# A nanobody interface with RraB

## The starting design

The target is the ribonuclease E inhibitor RraB from Betaproteobacteria, possibly a single domain of it, and the binder is a 115-residue nanobody. None of these binders has been made or assayed, so all structures and binding effects are predictions.

Target sequence: MQDTWPSDADGDVFRRLASDDFDFSMSHSIDFNVDFDSWPPSPDLVTVLKNQYPKLRVFEPRDGYRGYIQFVVDAKLTYELVMFVQSEVSALVRSYGGICESWGVMNK

Starting nanobody: QVQLQESGGGLVQPGGSLRLSCAASGSVSSINRTGWYRQPPGKQREWVATITKTGYTVYADSVKGRFAISRDNAKNTVYLQMNDLKPEDTAVYYCNALTEEEFSWGQGTQVTVSS

The two are predicted to dock like this:
Amino acid sequence: MQDTWPSDADGDVFRRLASDDFDFSMSHSIDFNVDFDSWPPSPDLVTVLKNQYPKLRVFEPRDGYRGYIQFVVDAKLTYELVMFVQSEVSALVRSYGGICESWGVMNK
Amino acid sequence: QVQLQESGGGLVQPGGSLRLSCAASGSVSSINRTGWYRQPPGKQREWVATITKTGYTVYADSVKGRFAISRDNAKNTVYLQMNDLKPEDTAVYYCNALTEEEFSWGQGTQVTVSS
Repeated sequence: MQDTWPSDADGDVFRRLASDDFDFSMSHSIDFNVDFDSWPPSPDLVTVLKNQYPKLRVFEPRDGYRGYIQFVVDAKLTYELVMFVQSEVSALVRSYGGICESWGVMNK
Repeated sequence: QVQLQESGGGLVQPGGSLRLSCAASGSVSSINRTGWYRQPPGKQREWVATITKTGYTVYADSVKGRFAISRDNAKNTVYLQMNDLKPEDTAVYYCNALTEEEFSWGQGTQVTVSS
């Protein structure tokens, strides 16, 4: 029973997924995004993140879109996983002007 | 499933040292990374350090140079060596494993740094 997700932006995403019949019992590829105050991020940070989360892509700024880093975690999607991954990565990237506060998963 | 058991917490004076252990059992080959988190009194759980399956380590800024995370693969145990301990390090320390299936926690071990 998934009736007590917090009343925040991340909890809202979980409620939308539940209403769309998302299968929480399966592993999914969960995308996490790291945004930066300025571009590009330090190459040292990119190396550190890639060592921690090897499924990682750097998306350069283009056509008015800001650049960002995206990494993937393969696991069952839970609110706890999202919160702790974002917290760990935000703590890791903060001194480089970064923050990890958005994520996504495709409903299959 | 992975089960995690922390040990090694205790009472220590400022400037002292402790070594925490996180013993893993069950599906240990599925662990991609093991981390230490801590929950200070009245605060939310915060990340401390992580070691990956391949042995790479990262640390929160507040503990860099004082704490060291390591792993003994033969014992399926991850350690957190904590040196130069400060009152602000007082917390319940939890180990955590991210596997290909889930995010698992131990029960926690109390560390108290008090003069």

Residues are numbered sequentially along each chain, not by an antibody scheme. The nanobody lays framework residues Tyr37, Arg45, Trp47 and Trp105 against the target helix running through Glu80, Phe84, Glu88 and Leu92. CDR2 meets another helix at the target's Asn51 and Gln52, while CDR3 reaches the strand and loop from Val73 to Lys76.

Each variant is compared with its parent, the best design up to that point. Substitutions are always in the binder, and they carry forward only when a variant becomes the parent.

## CDR2 and the polar contacts

Tyr56Ser + Val58Ile changes two CDR2 residues that rest against the target's Asn51 and Gln52, respectively. The predicted effect on binding is unfavorable. Ser56 only grazes Asn51, and Ile58 lies against the target's Leu92 instead of Gln52. Shrinking position 56 may give up useful surface, though either substitution could be responsible.

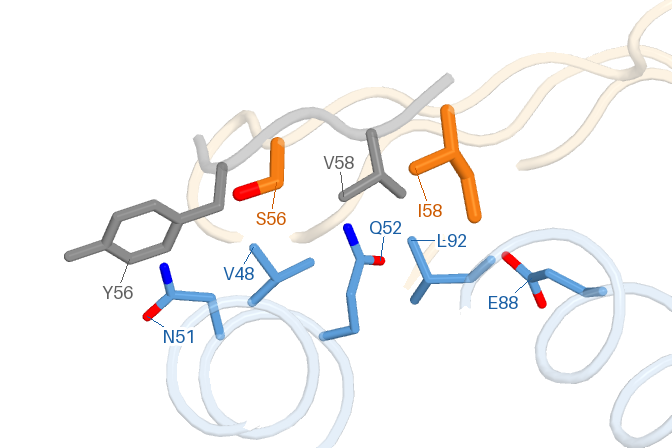
Tyr56Ser + Val58Ile near the target's Asn51, Gln52 and Leu92, with old side chains in gray, new ones in orange and target residues in blue. Throughout, dashed lines are the polar contacts of just the one model drawn; a bond that most other predictions lack is treated as absent in the text.

Arg33Asn + Glu100Pro replaces a CDR1 arginine that forms a salt bridge with the target's Glu88 and a hydrogen bond with its Tyr53, and a CDR3 glutamate whose backbone bonds to the target's Ser27. In this variant, the modelled association is far weaker than in the parent. No reliable binding arrangement emerges. Asparagine lacks arginine's charge and reach, and proline restricts the backbone, so both are plausible causes.

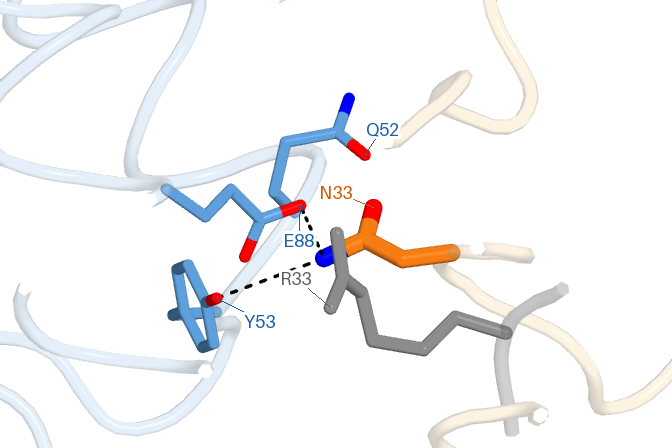
Arg33Asn with the target's Gln52, Tyr53 and Glu88.

## Phe103 and the helical face

Phe103Tyr adds a hydroxyl to the CDR3 ring that sits against the target's Leu81 and Phe84. The substitution greatly weakens predicted binding, and the nanobody's placement becomes uncertain. A polar group may be costly to accommodate on this hydrophobic patch.

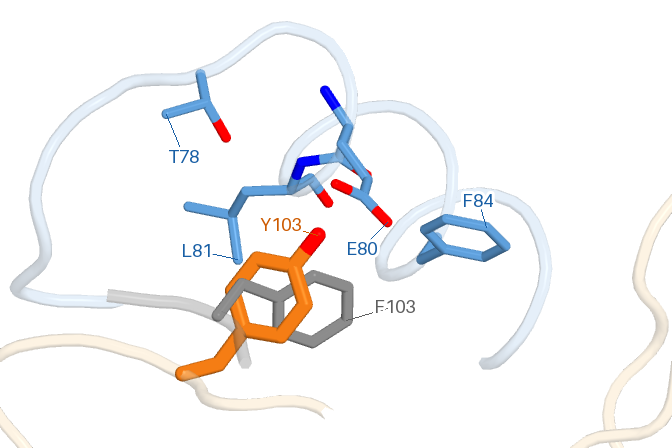
Phe103Tyr with the target's Glu80, Leu81 and Phe84.

Phe103Lys puts a flexible, charged chain at the same spot beside the target's Leu81 and Phe84. Owing to this substitution, the computed complex weakens sharply. There is no dependable structure to inspect, but lysine probably loses the ring's broad nonpolar contact while bringing a charge that prefers water.

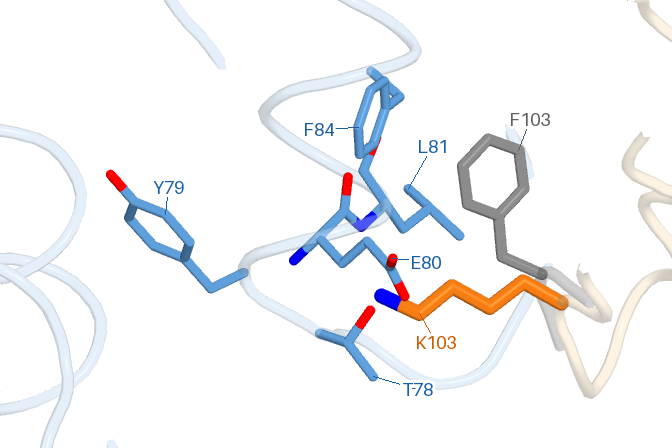
Phe103Lys laid onto the parent's pose, near the target's Glu80, Leu81 and Phe84.

Thr50Phe + Phe103Tyr combines the tyrosine at the target's Leu81 and Phe84 with replacement of a CDR2 threonine that hydrogen-bonds to the target's Glu88. The expected effect on binding is strongly unfavorable, and the orientation is again unresolved. Phenylalanine cannot supply that hydrogen bond, but Phe103Tyr alone is already very damaging, so the cost at position 50 is unknown.

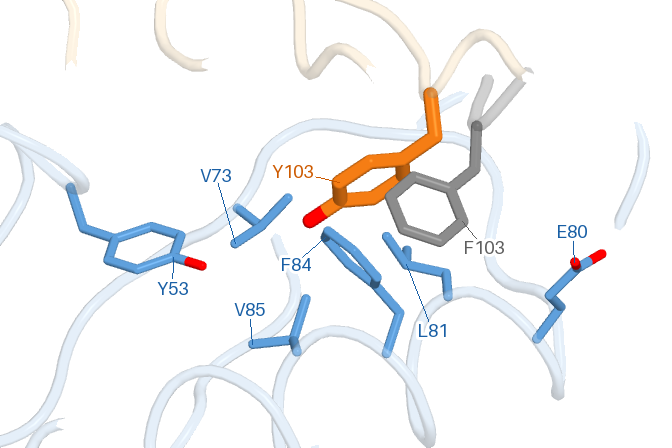
Phe103Tyr with the target's Leu81, Phe84 and Val85.

## The CDR2 and CDR3 loops

Thr57Pro changes a CDR2 residue that only brushes the target's Gln52. The predicted bond with the target is stronger, and this variant becomes the parent. Pro57 itself remains peripheral, but the neighboring Tyr56 gains a backbone hydrogen bond to Gln52, and the binder's Tyr37 takes over from Trp47 in hydrogen-bonding to the target's Glu88. Proline may help by holding the loop in a suitable shape.

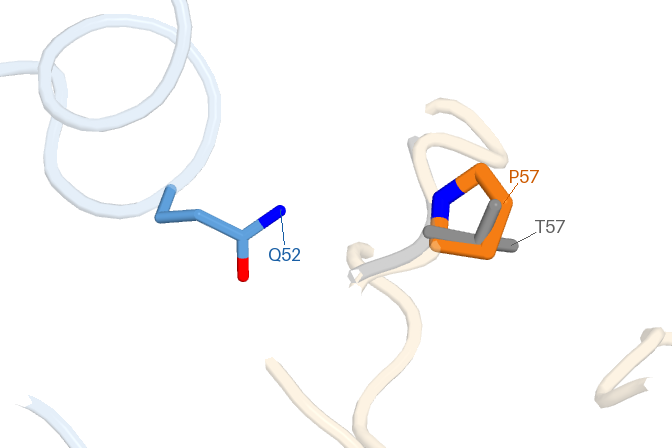
Thr57Pro beside the target's Gln52.

Glu100Thr + Glu102Gly removes two CDR3 acids, the first bonded through its backbone to the target's Ser27 and the second just reaching the target's Ala75. The pair strengthens modelled binding and is kept in the new parent. Thr100 takes over from Glu101 in making a backbone-to-backbone hydrogen bond with the target's Lys76, and Glu101 now forms a salt bridge with that lysine. Gly102 makes little contact, while the binder's Tyr56 gains a hydrogen bond to the target's Asn51. A repositioned loop or less negative charge near an acidic target could explain the gain; neither substitution is isolated.

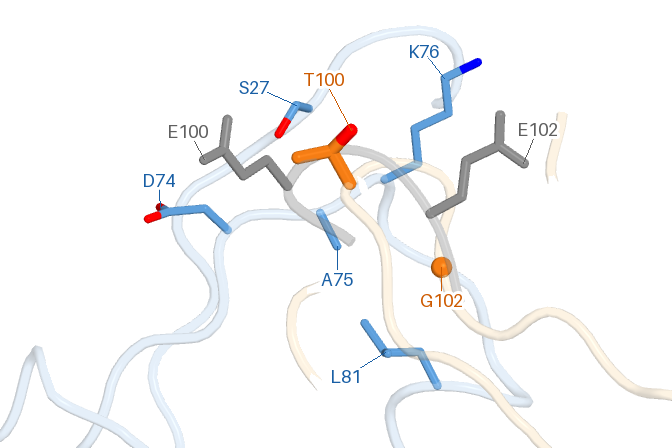
Glu100Thr + Glu102Gly with the target's Ser27, Ala75 and Lys76.

Thr52Asn + Phe103Tyr alters a CDR2 residue lying against the target's Gln52 and the ring that now covers the target's Leu81, Phe84 and Val85. Owing to the pair, the predicted complex weakens. Asn52 hydrogen-bonds to the backbone of the target's Asn51, while Tyr103 trades Val85 for the target's Glu80. Tyrosine can therefore be accommodated here, but its earlier showing makes it the likelier liability.

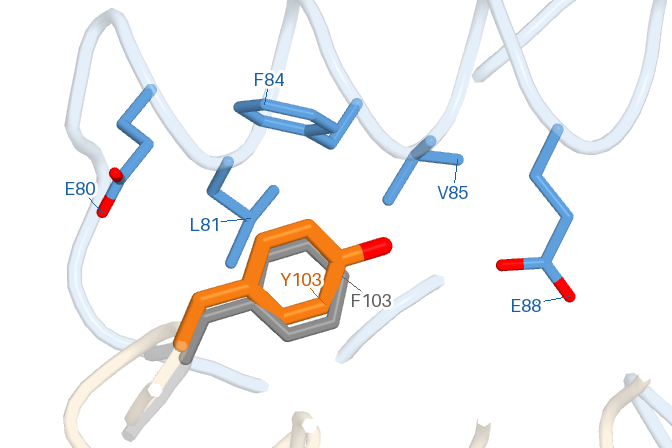
Phe103Tyr among the target's Glu80, Leu81, Phe84 and Val85.

Pro57Leu + Phe103Trp replaces the proline at the edge of the target's Gln52 and enlarges the ring on its Leu81, Phe84 and Val85. The computed effect on binding is very unfavorable. Trp103 loses Phe84, and Leu57 has no consistent partner. The binder also loses Tyr56's backbone bond to Gln52 and Trp47's contact with the target's Leu92. A looser CDR2 and an oversized ring may both contribute.

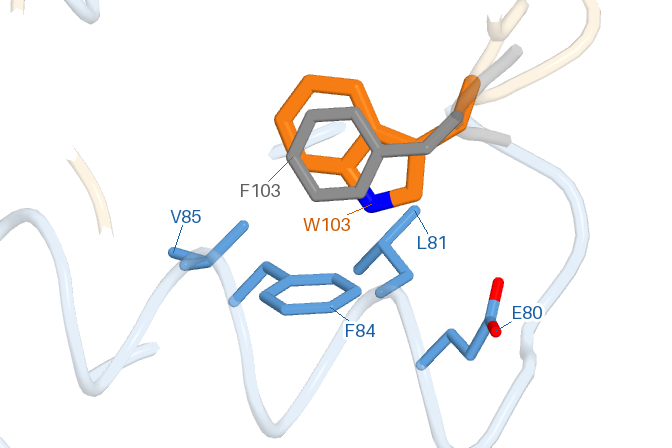
Pro57Leu + Phe103Trp, shown at position 103 with the target's Leu81, Phe84 and Val85.

Glu101Arg reverses the charge of the CDR3 residue paired with the target's Lys76. In this variant, the modelled association is weaker than in the parent. Arg101 still lies against the lysine, so the likely cause is that repulsion replaces the salt bridge.

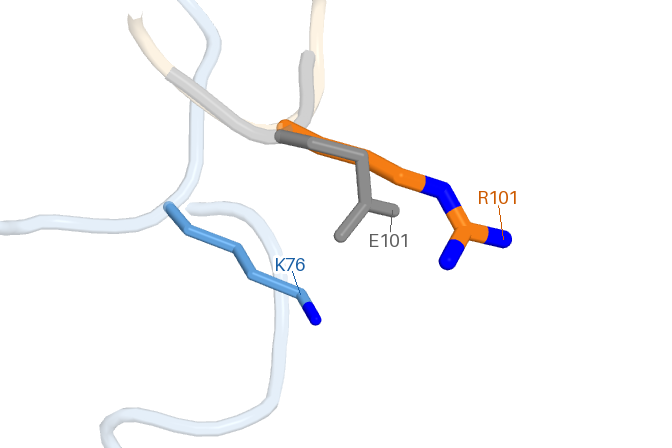
Glu101Arg beside the target's Lys76.

## The center of the interface

Leu98Pro changes the CDR3 residue that rests on the target's Val73. It greatly weakens predicted binding and leaves no trustworthy docking arrangement. Proline is shorter than leucine and cannot donate a backbone hydrogen bond, so it may both lose the hydrophobic contact and distort the base of the loop.

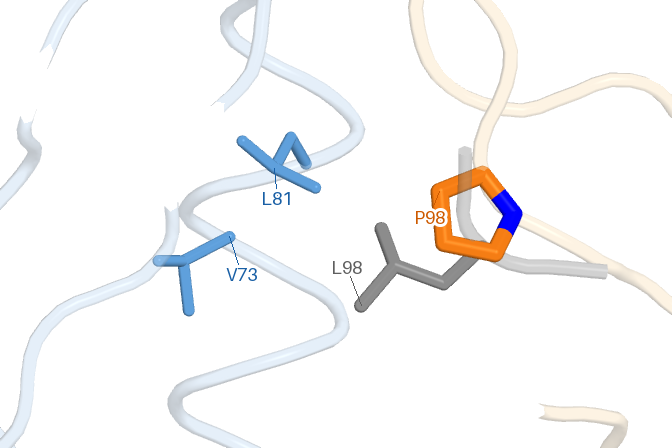
Leu98Pro laid onto the parent's pose, with the target's Val73 and Leu81.

Thr50Ile + Phe103Tyr removes the hydroxyl bonded to the target's Glu88 and adds one to the ring on its Leu81, Phe84 and Val85. With these substitutions, the computed complex weakens severely, and its geometry is uncertain. Isoleucine may leave the glutamate short of a polar partner, but the accompanying tyrosine again obscures its share.

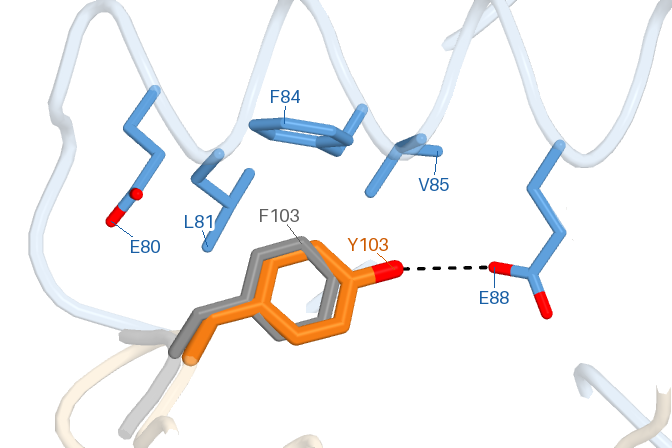
Phe103Tyr with the target's Leu81, Phe84, Val85 and Glu88.

Thr50Lys + Thr99Asn replaces the same partner of the target's Glu88, along with a CDR3 residue that skims the target's Asp74 and Ala75. The predicted effect on binding is strongly unfavorable. Yet Lys50 forms a salt bridge with Glu88 and a hydrogen bond with the target's Tyr53, while Asn99 stays marginal. These contacts do not explain the loss.

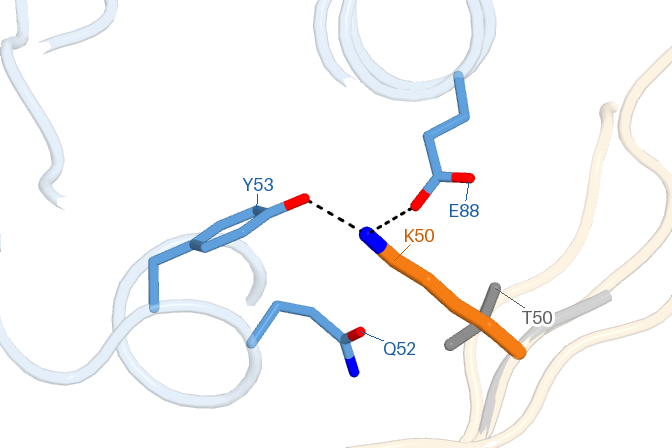
Thr50Lys with the target's Gln52, Tyr53 and Glu88.

Glu101Tyr + Phe103Ile changes both the salt-bridge partner of the target's Lys76 and the ring on its Leu81, Phe84 and Val85. The expected bond with the target is far weaker than in the parent. Tyr101 hardly reaches the lysine, Ile103 exchanges Val85 for the target's Glu80, and the binder's Arg45 loses Phe84. New nonpolar contacts elsewhere apparently cannot make up for the missing charge pair and ring.

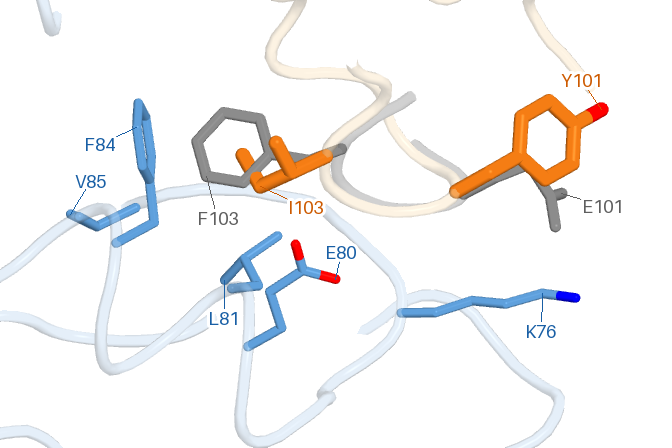
Glu101Tyr + Phe103Ile with the target's Lys76, Leu81, Phe84 and Val85.

## The rim and the helical face

Thr52Asn + Tyr56Leu changes the threonine against the target's Gln52 and the tyrosine whose side chain touches and hydrogen-bonds to the target's Asn51. The pair strengthens predicted binding, making this variant the parent. Asn52 bonds to the backbone of Asn51. Leu56 gives up the hydrogen bond to Asn51 but stays against it and keeps the backbone bond to Gln52. The two probably fit this helix better together, though their separate contributions are unknown.

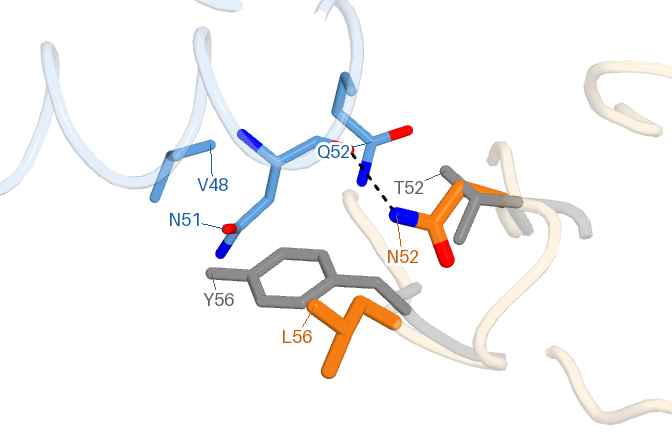
Thr52Asn + Tyr56Leu with the target's Val48, Asn51 and Gln52.

Asn32Gln lengthens a CDR1 residue that has no persistent contact with the target. The modelled complex stays about as stable as before, and the parent is retained. Gln32 reaches the backbone of the target's Asp74, but a hydrogen bond at the rim may do little more than replace one with water.

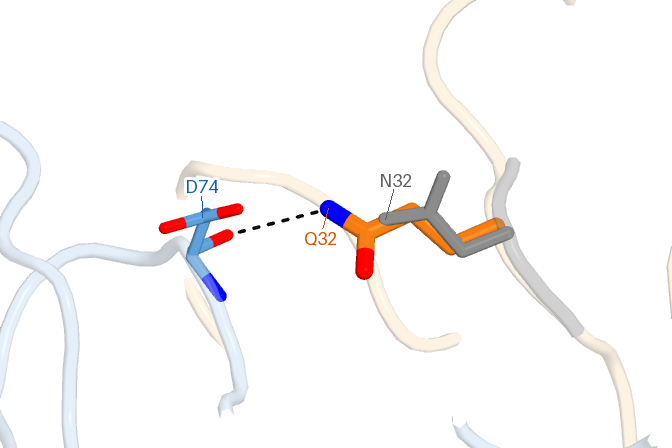
Asn32Gln beside the target's Asp74.

Leu56Phe + Phe103Val restores a ring beside the target's Asn51 and removes the one on its Leu81, Phe84 and Val85. The computed effect on binding is unfavorable. Phe56 keeps the leucine's contacts, whereas Val103 loses Val85 and the binder's Arg45 loses Phe84. Despite some new contacts elsewhere, poorer coverage of the hydrophobic patch is the likelier cause.

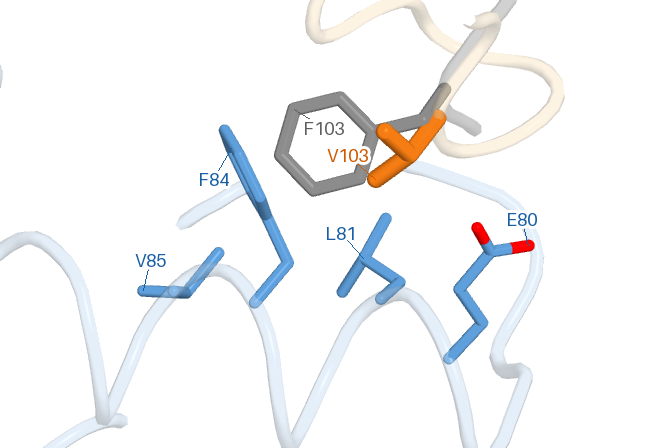
Phe103Val with the target's Leu81, Phe84 and Val85.

Pro57Tyr + Phe103Ser replaces the proline near the target's Gln52 and the ring on its Leu81, Phe84 and Val85. In this variant, the predicted association is far weaker than in the parent, with no well-defined placement. Serine is probably too small and polar for the patch, and CDR2 may also miss the proline's constraint.

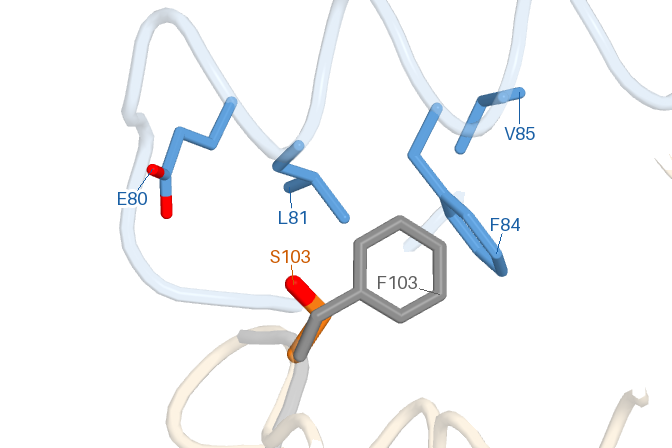
Phe103Ser with the target's Leu81, Phe84 and Val85.

## What RraB wants from a binder

The best design carries Thr52Asn + Tyr56Leu + Thr57Pro + Glu100Thr + Glu102Gly. It is predicted to bind far better than the starting nanobody, and its interface is modelled with confidence.

Final nanobody: QVQLQESGGGLVQPGGSLRLSCAASGSVSSINRTGWYRQPPGKQREWVATINKTGLPVYADSVKGRFAISRDNAKNTVYLQMNDLKPEDTAVYYCNALTTEGFSWGQGTQVTVSS

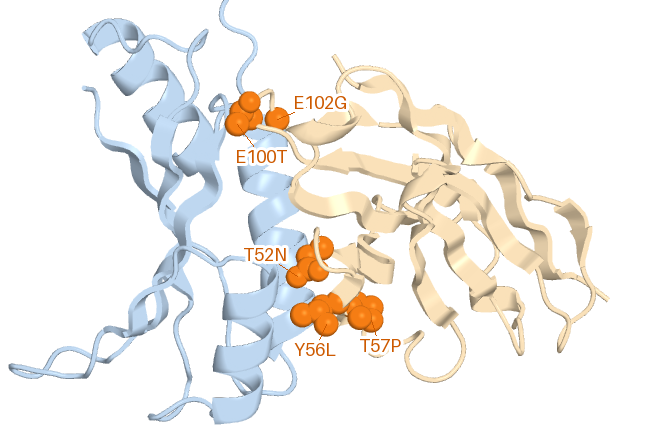
The final complex, with the target in pale blue, the binder in pale orange and side chains that differ from the start as orange spheres.

The predictions favor phenylalanine at binder position 103, covering the target's Leu81, Phe84 and Val85. Every variant that changes it fares worse, although only tyrosine and lysine are tried alone. Framework residues Tyr37, Arg45, Trp47 and Trp105, never varied here, cover more of the same helix.

Around that core, the predictions favor keeping Arg33, Tyr37 and the small polar Thr50 as partners for the target's Glu88, and an acid at binder position 101 facing the target's Lys76. In CDR2 they favor Pro57 and the Asn52 and Leu56 pair, which bonds to the target's Asn51 and Gln52. In CDR3 they favor retaining Leu98 and using Thr100 with Gly102.

The models disfavor polar or charged replacements for Phe103, a positive charge opposite the target's Lys76, and proline at binder position 98. An added hydrogen bond or salt bridge does not by itself ensure better predicted binding.